Engineer: We have an antibody Fv against a bacterial cytotoxin of the colicin E3/pyocin S6 family, with numbering sequential along each chain.

Target: MAAVSVAAASGMVKDSSLSKMNGRDVYKEKNGYLFALDTQHGRFEMVNPKNGRHLGEFDFDFNKTKPADKNGSHDLKVR

Starting design: VH: EVQLVESGGGLVQPGGSLRLSCAASGYTFSNYVMNWVRQAPGKGLEWMGWIDTGDGTTIYADSVKGRFTFSLDTSKSTAYLQMNSLRAEDTAVYYCAREGDDVYFDYWGQGTLVTVSS VL: DIQMTQSPSSLSASVGDRVTITCKASQNIIYILAWYQQKPGKAPKALIYSADILESGVPYRFSGSGSGTDFTLTISSLQPEDFATYYCQQGYSLPYTFGQGTKVEIK

Computed backbone of the complex, before any changes:
């Protein structure tokens, strides 16, 4: 799948525990930042690993496409 | 209104110890990571590490690892910096700084001066 | 460690001038970059976070831009209270690191 291939090529690793906790594919990059996959729209949602807060939306080339959503709808459970 | 107030700075001899406090108010203490940042006189800013106020997890910069310890008293909404084996190069103003959701320091204390001198 | 290099190290400007300060990261930091203002004897104050988001209460003459490795702080019309030292800071990789500072002085 394209999203899995992009994650692997970028050095990200799927986090099974966080994926299960949130009911969606969650990847962790080398500095611990989280990227949740939006398969419907082909995007990543970047998330702060310390508190689960949304940091922005990115395309598969890792260009920011939207700023952080402060209403909590894109936040992740991290604990 | 968020406030951070450092205290405990002063003059100490090389090899000595000192404990700094950072009293926080105006927010839920356990929701924000607390960072320590120092500034030598006339110099720039140096990050020293952080403590997760929710679970006590710490990360230290290499320059202070092994000599400095972060701790918390959550009942007092206070972070502590224990400094041991102090050296002249530790002379600086020491700040505590709250880490905002977007990974930056949104509030800083006023700083407390530590002078390490014979 | 990610080095943050600011340019210039100092500048002199007049009230009303447009001031531009740059910050270059030694590695891609995406956009996890903040700008701080520090006046003598005072703690730093956050101005900009996430490269281009203005902190609440900061005047609109301040703006930030950039992503990846190259970032800019702009003051569109310098005011007397803006004479200070400015620092950039990356939060992408530990240790968090600051630029060396840019001192903005009266011409």
């Amino acid at each position: 799948m394209a999203a899995v291939s992009v994650a692997a090529a970028s050095g990200m690793v799927k986090d099974s525990s966080l994926s299960k906790m949130n009911g969606r594919d969650v990847y962790k990059e080398k500095n611990g930042y989280l990227f949740a996959l939006d398969t419907q729209h082909g995007r990543f949602e970047m998330v702060n690993p310390k508190n689960g807060r949304h940091l922005g939306e990115f395309d598969f080339d890792f260009n920011k496409t939207k700023p952080a959503d402060k209403n909590g709808s894109h936040d992740l459970k991290v604990r | 209104e968020v406030q951070l107030v450092e205290s405990g700075g002063g003059l100490v001899q090389p090899g000595g110890s000192l404990r700094l406090s950072c009293a926080a108010s105006g927010y839920t203490f356990s929701n924000y990571v607390m960072n320590w940042v120092r500034q030598a006189p006339g110099k720039g800013l140096e990050w020293m590490g952080w403590i997760d106020t929710g679970d006590g997890t710490t990360i230290y910069a290499d320059s202070v690892k092994g000599r400095f310890t972060f701790s918390l008293d959550t009942s007092k909404s206070t972070a502590y910096l224990q400094m041991n084996s102090l050296r002249a190069e530790d002379t600086a103003v020491y700040y505590c700084a709250r880490e905002g959701d977007d990974v930056y320091f949104d509030y800083w204390g006023q700083g407390t001066l530590v002078t390490v001198s014979s | 460690d990610i080095q943050m290099t600011q340019s210039p190290s100092s500048l002199s400007a007049s009230v009303g001038d447009r001031v531009t300060i740059t910050c270059k990261a030694s590695q891609n930091i995406i956009y996890i970059l903040a700008w701080y203002q520090q006046k003598p004897g005072k703690a730093p104050k956050a101005l900009i976070y996430s490269a281009d988001i203005l902190e609440s209460g900061v005047p609109y003459r301040f703006s930030g831009s950039g992503s990846g490795t190259d970032f800019t702080l702009t003051i569109s019309s310098l005011q007397p209270e803006d004479f200070a030292t400015y620092y950039c800071q990356q939060g992408y990789s530990l240790p968090y690191t600051f630029g060396q500072g840019t001192k903005v002085e009266i011409k």

How does it sit?

Analyst: Every structure here is computed, and each verdict on binding is a prediction from the modeled interface. I tag binder residues VH or VL, so untagged ones belong to the target. Acidic VH side chains pair with Lys50, Arg53, Lys70 and Arg79 in the target's loops. VL lies against the strand residues Glu29, Tyr33 and Phe58 and reaches Asn31.

Engineer: Take VH V33W+V103I. The valines pack against Lys50 and Tyr33, respectively. What happens?

Analyst: Predicted affinity falls, and no reliable pose emerges. Extra bulk may crowd either site, but the pair doesn't reveal which.

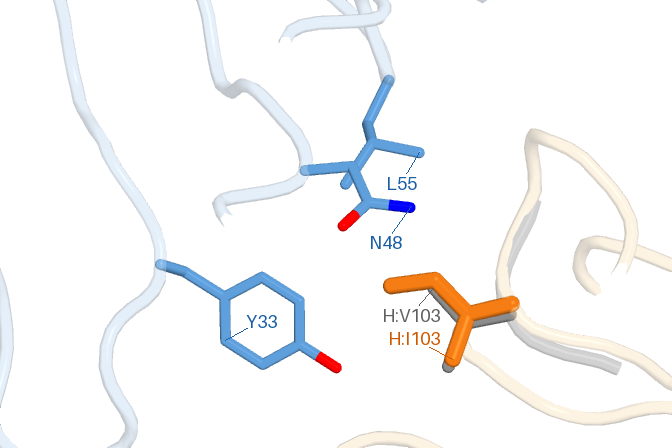
VH V103I near target Tyr33, Asn48 and Leu55, with the old side chain gray, the new one orange and target residues blue. Only one of the repeated predictions is pictured each time, with dashes for its possible hydrogen bonds; the discussion ignores those that don't recur across predictions.

Engineer: What about VH E99N? The glutamate forms a salt bridge with Lys50.

Analyst: That design is far less likely to bind, by the model, and its placement is uncertain. Asparagine is shorter and neutral, so it probably cannot hold the lysine.

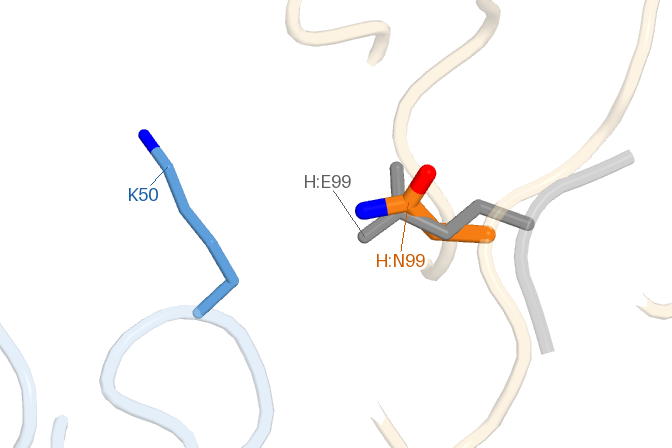
VH E99N beside target Lys50.

Engineer: VL Tyr92 hydrogen-bonds to Glu29 and Asn31, and packs against both and Tyr33. How does Y92W fare?

Analyst: Predicted affinity holds about level, so the start remains the incumbent. Tryptophan loses the hydrogen bonds but packs against Glu29, Tyr33 and Met46, while VL Tyr31 also reaches Met46. Added packing may offset the lost polar contacts.

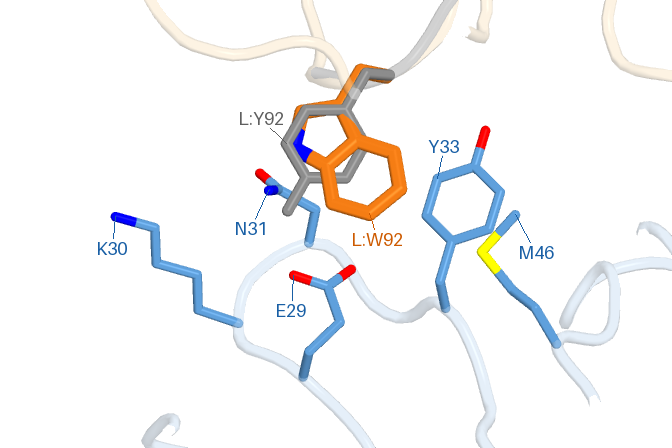
VL Y92W with target Glu29, Asn31, Tyr33 and Met46.

Engineer: And VH D101N+VL Y92R? Besides that tyrosine, this replaces an aspartate that salt-bridges and packs with Arg53, hydrogen-bonds to Asn51 and makes a backbone hydrogen bond with Asn48.

Analyst: Predicted affinity falls sharply, with no trustworthy pose. Losing the charge, losing the ring or both could be responsible.

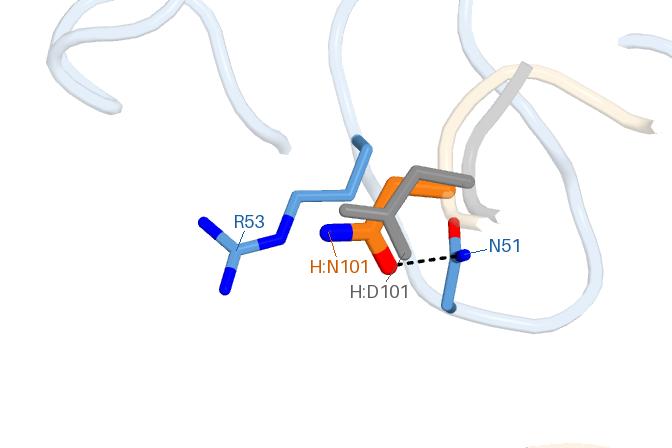
VH D101N near target Asn51 and Arg53.

Engineer: VH D101Q+D102S replaces the same aspartate and its neighbor, which pairs with Lys70. What then?

Analyst: By the model, it is less likely to bind. The pose is unresolved, though removing two negative charges opposite basic residues is a plausible cause.

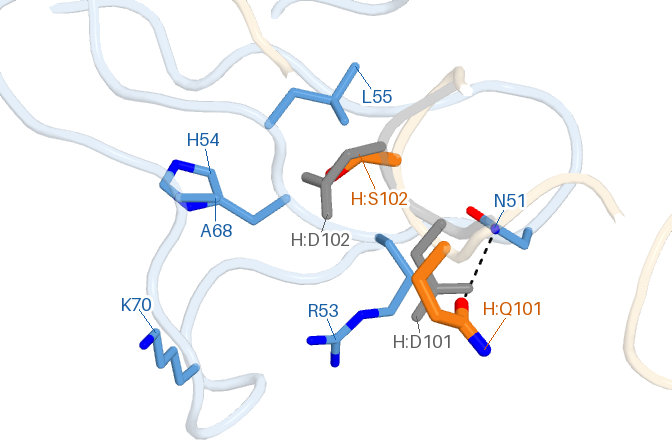
VH D101Q+D102S near target Asn51, Arg53 and Lys70.

Engineer: How about VL I30T+Y96R? The isoleucine rests on Phe58, and the tyrosine hydrogen-bonds to Lys50.

Analyst: There is a large fall in predicted affinity and no dependable pose. Threonine offers less nonpolar surface, and arginine may repel Lys50, but their effects aren't separated.

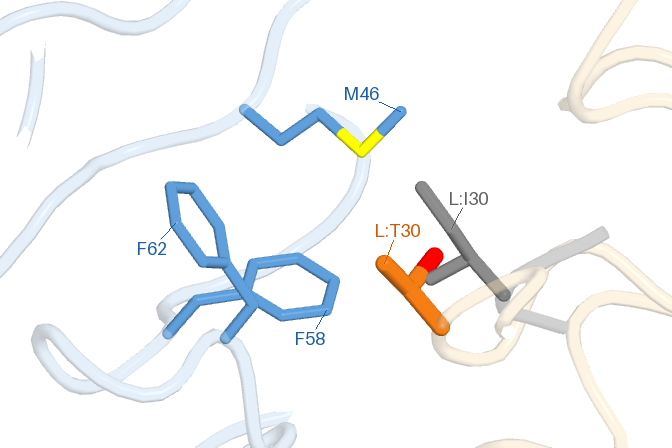
VL I30T near target Met46, Phe58 and Phe62.

Engineer: In VH D52I+G54Y, the aspartate has a salt bridge to Arg79 and the glycine has no stable contact. What is predicted?

Analyst: Predicted affinity rises sharply, and this becomes the incumbent. VH Tyr54 packs against Arg79, and VL Ile32 gains contact with Tyr33. VH Ile52 makes no lasting contact, and VH Asp55 also loses its bridge to Arg79. An aromatic face may suit this arginine better than the two acids do, though neither replacement is tested alone.

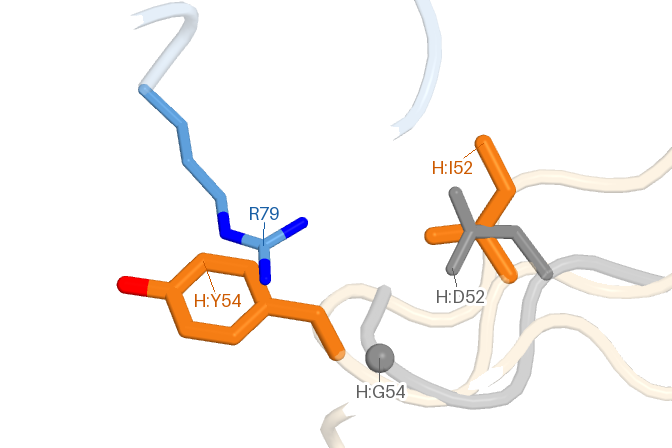
VH D52I+G54Y beside target Arg79.

Engineer: What of VH T57E+G100S, where neither old residue steadily touches the target?

Analyst: The design is more likely to bind, by the model, so both replacements carry forward. Neither new residue makes steady contact, leaving the gain unexplained. Overall charge or loop stiffening might contribute.

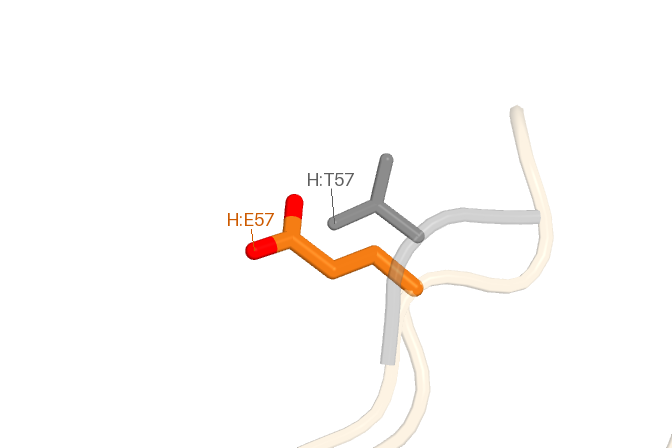
VH T57E, with no target residue close enough to draw.

Engineer: VH Asn31 has no stable contact either. What does N31D do?

Analyst: Predicted affinity is essentially unchanged, and the incumbent stays. The aspartate finds no partner, which suggests that negative charge doesn't help just anywhere.

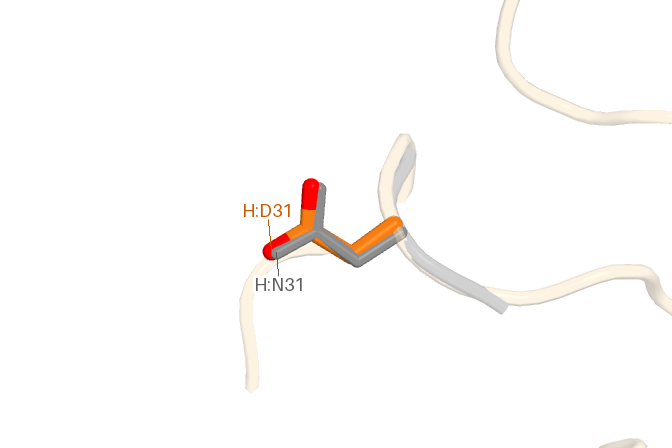
VH N31D, with no target residue near enough to show.

Engineer: And VL I32D, where the isoleucine packs against Tyr33?

Analyst: It is much less likely to bind, by the model. The aspartate hydrogen-bonds to Tyr33, but VH Val103 loses its packing on that ring. One hydrogen bond probably cannot repay the cost of putting a charge in a nonpolar patch.

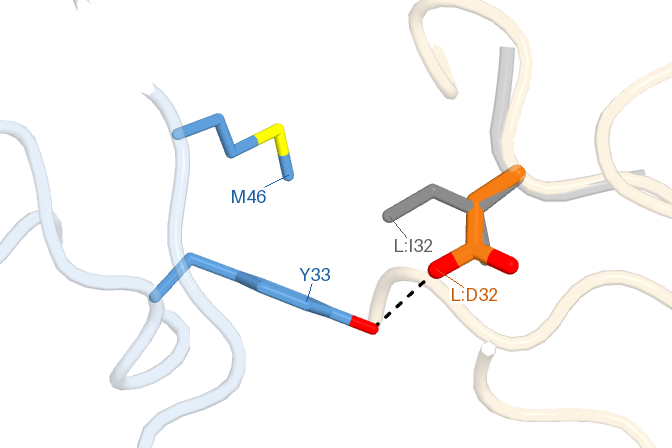
VL I32D with target Tyr33 and Met46.

Engineer: What about VH D101L alone, replacing the aspartate that engages Asn48, Asn51 and Arg53?

Analyst: Predicted affinity falls steeply. Leucine keeps the backbone bond with Asn48 and packs against Asn51 and Arg53, but the salt bridge and the Asn51 hydrogen bond disappear. VH Val103 also leaves Tyr33. The site seems to need the carboxylate, consistent with the earlier designs carrying asparagine or glutamine here.

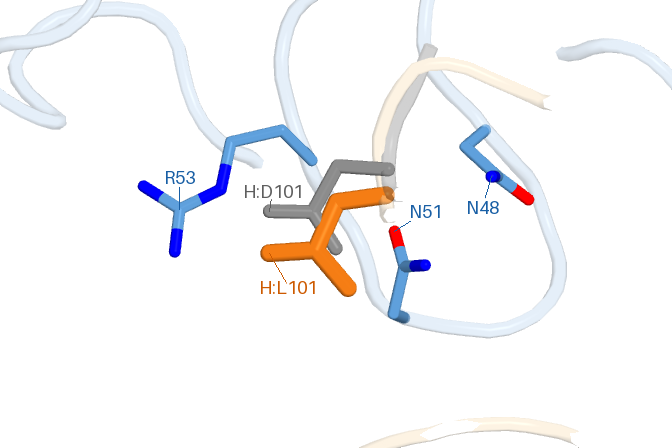
VH D101L with target Asn48, Asn51 and Arg53.

Engineer: VL Tyr31 packs against Phe58 and Lys64. How does Y31A turn out?

Analyst: Predicted affinity rises, making this the incumbent. Alanine only grazes Phe58, but VL Ile30 now packs against Met46, and VL Ser50 gains a backbone hydrogen bond with Lys64. Removing the ring may let its neighbors settle closer.

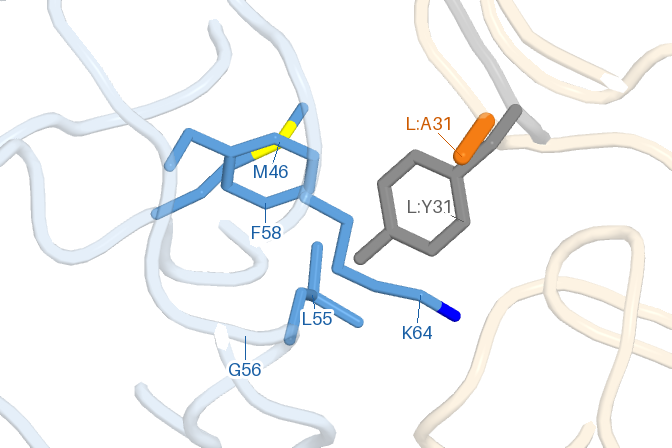
VL Y31A near target Met46, Phe58 and Lys64.

Engineer: And VL I53S? That isoleucine just brushes Lys64 and Pro67.

Analyst: By the model, it is about as likely to bind, and it isn't kept. Serine retains only a faint touch on Lys64, so this edge position appears to contribute little.

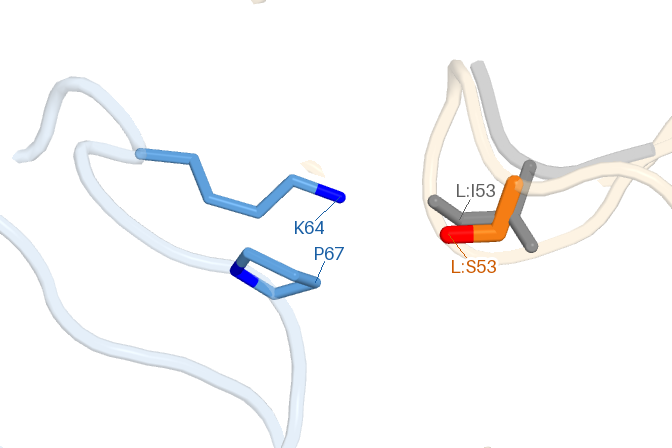
VL I53S near target Lys64 and Pro67.

Engineer: Consider VL I30T+Y96K. The isoleucine now packs against Met46, Phe58 and Phe62, while the tyrosine hardly meets Lys50.

Analyst: A large fall in predicted affinity follows, and the pose shifts. Threonine keeps Met46 and Phe58 but loses Phe62, the lysine has no steady contact, and VL Tyr92 lets go of Asn31. As with the earlier pair at these positions, weaker packing and repulsion from Lys50 are both candidates.

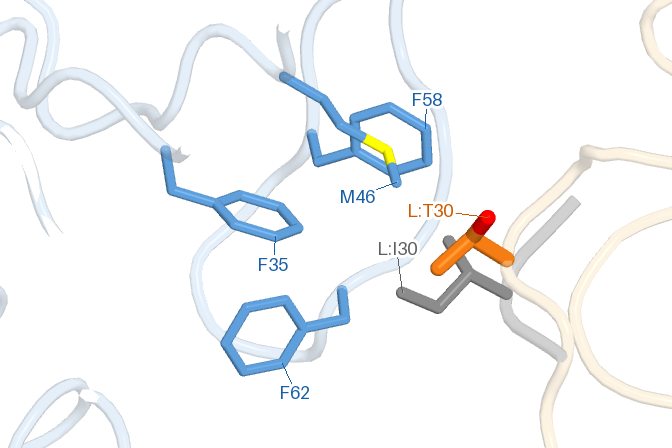
VL I30T with target Phe35, Met46, Phe58 and Phe62.

Engineer: What happens with VH Y54F+E99L? The tyrosine lies against Arg79, and the glutamate pairs with Lys50.

Analyst: The model makes it far less likely to bind and cannot place it with confidence. I suspect the lost salt bridge, since VH E99N alone does similar damage, but phenylalanine's effect remains unknown.

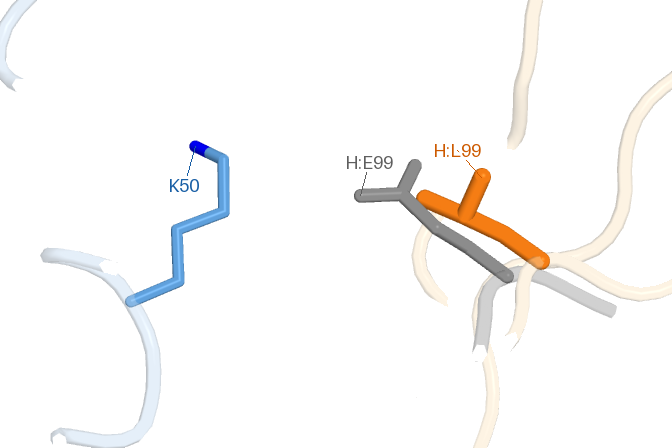
VH E99L beside target Lys50.

Engineer: And VL I32R+S93N? In the incumbent, the isoleucine packs against Met46 and the serine hydrogen-bonds to Asn31.

Analyst: Predicted affinity falls a long way, without a reliable pose. Together with VL I32D, this suggests that either charge is unwelcome there, although the asparagine may share the blame.

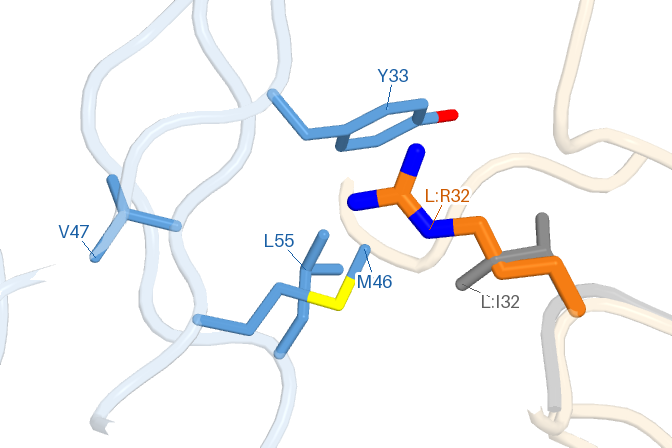
VL I32R laid onto the earlier design's pose, near target Tyr33 and Met46.

Engineer: VH V103R+VL Y92G replaces two residues that pack against Tyr33, the tyrosine also bonding to Glu29 and Asn31. How does it do?

Analyst: It is far less likely to bind, by the model, and its pose is undetermined. Either an added charge or a missing ring could disrupt the packing around Tyr33.

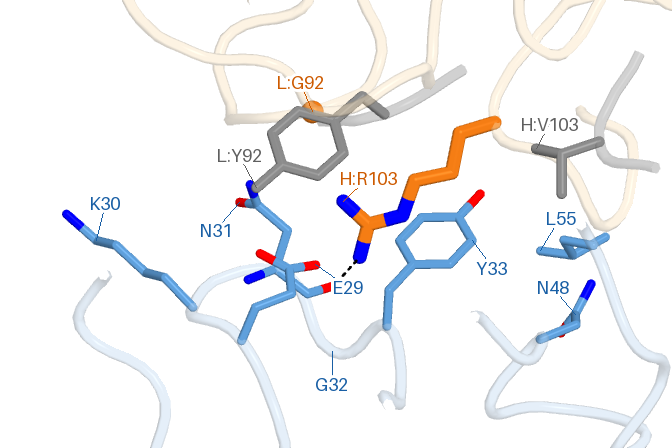
VH V103R+VL Y92G near target Glu29, Asn31 and Tyr33.

Engineer: What about VL I53V, at the isoleucine that skims Lys64 and Pro67?

Analyst: Predicted affinity hardly moves, and the incumbent stands. Valine only brushes Lys64, again suggesting a tolerant position. VH Tyr54 gains a hydrogen bond to Arg79, with no evident benefit.

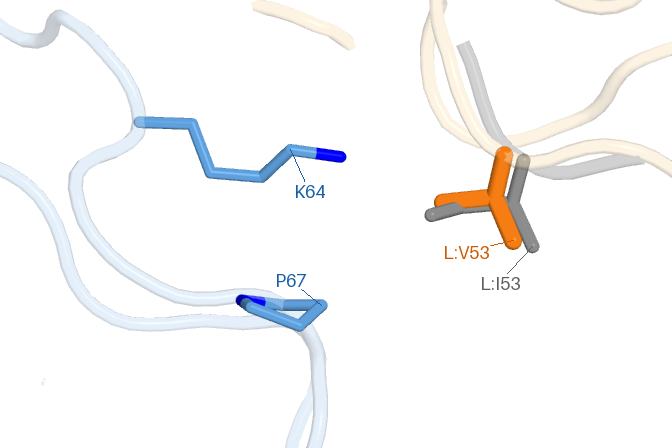
VL I53V near target Lys64 and Pro67.

Engineer: Which design is best overall?

Analyst: The one carrying VH D52I+G54Y+T57E+G100S and VL Y31A. Its predicted affinity is far above the start's, and its interface is confidently modeled.

Final design: VH: EVQLVESGGGLVQPGGSLRLSCAASGYTFSNYVMNWVRQAPGKGLEWMGWIITYDGETIYADSVKGRFTFSLDTSKSTAYLQMNSLRAEDTAVYYCARESDDVYFDYWGQGTLVTVSS VL: DIQMTQSPSSLSASVGDRVTITCKASQNIIAILAWYQQKPGKAPKALIYSADILESGVPYRFSGSGSGTDFTLTISSLQPEDFATYYCQQGYSLPYTFGQGTKVEIK

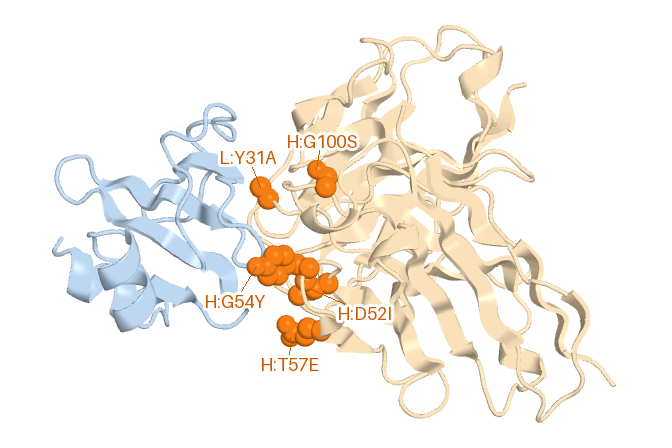
The whole final complex, with the target pale blue, the binder pale orange and side chains that differ from the start as orange spheres.

Engineer: So what does this target want from a binder?

Analyst: The predictions favor well-placed acids against its basic loops, most clearly VH Glu99 at Lys50 and VH Asp101 at Arg53. VH Asp102 pairs with Lys70 and VL Asp52 with Lys64, though neither is tested alone. At Arg79, they favor the aromatic VH Tyr54 alongside VH Ile52.

Over Tyr33, Met46, Phe58 and Phe62, they favor the nonpolar VL Ile30, VL Ile32 and VH Val103, with a small residue at VL 31. An aromatic ring suits VL 92, next to VL Ser93's hydrogen bond with Asn31, while VL 53 tolerates smaller side chains.

They argue against neutralizing VH 99 or 101 and against charge at VL 32. With less certainty, because the evidence comes from paired replacements, they also discourage enlarging VH 33 and 103 or putting a positive side chain at VL 96 near Lys50.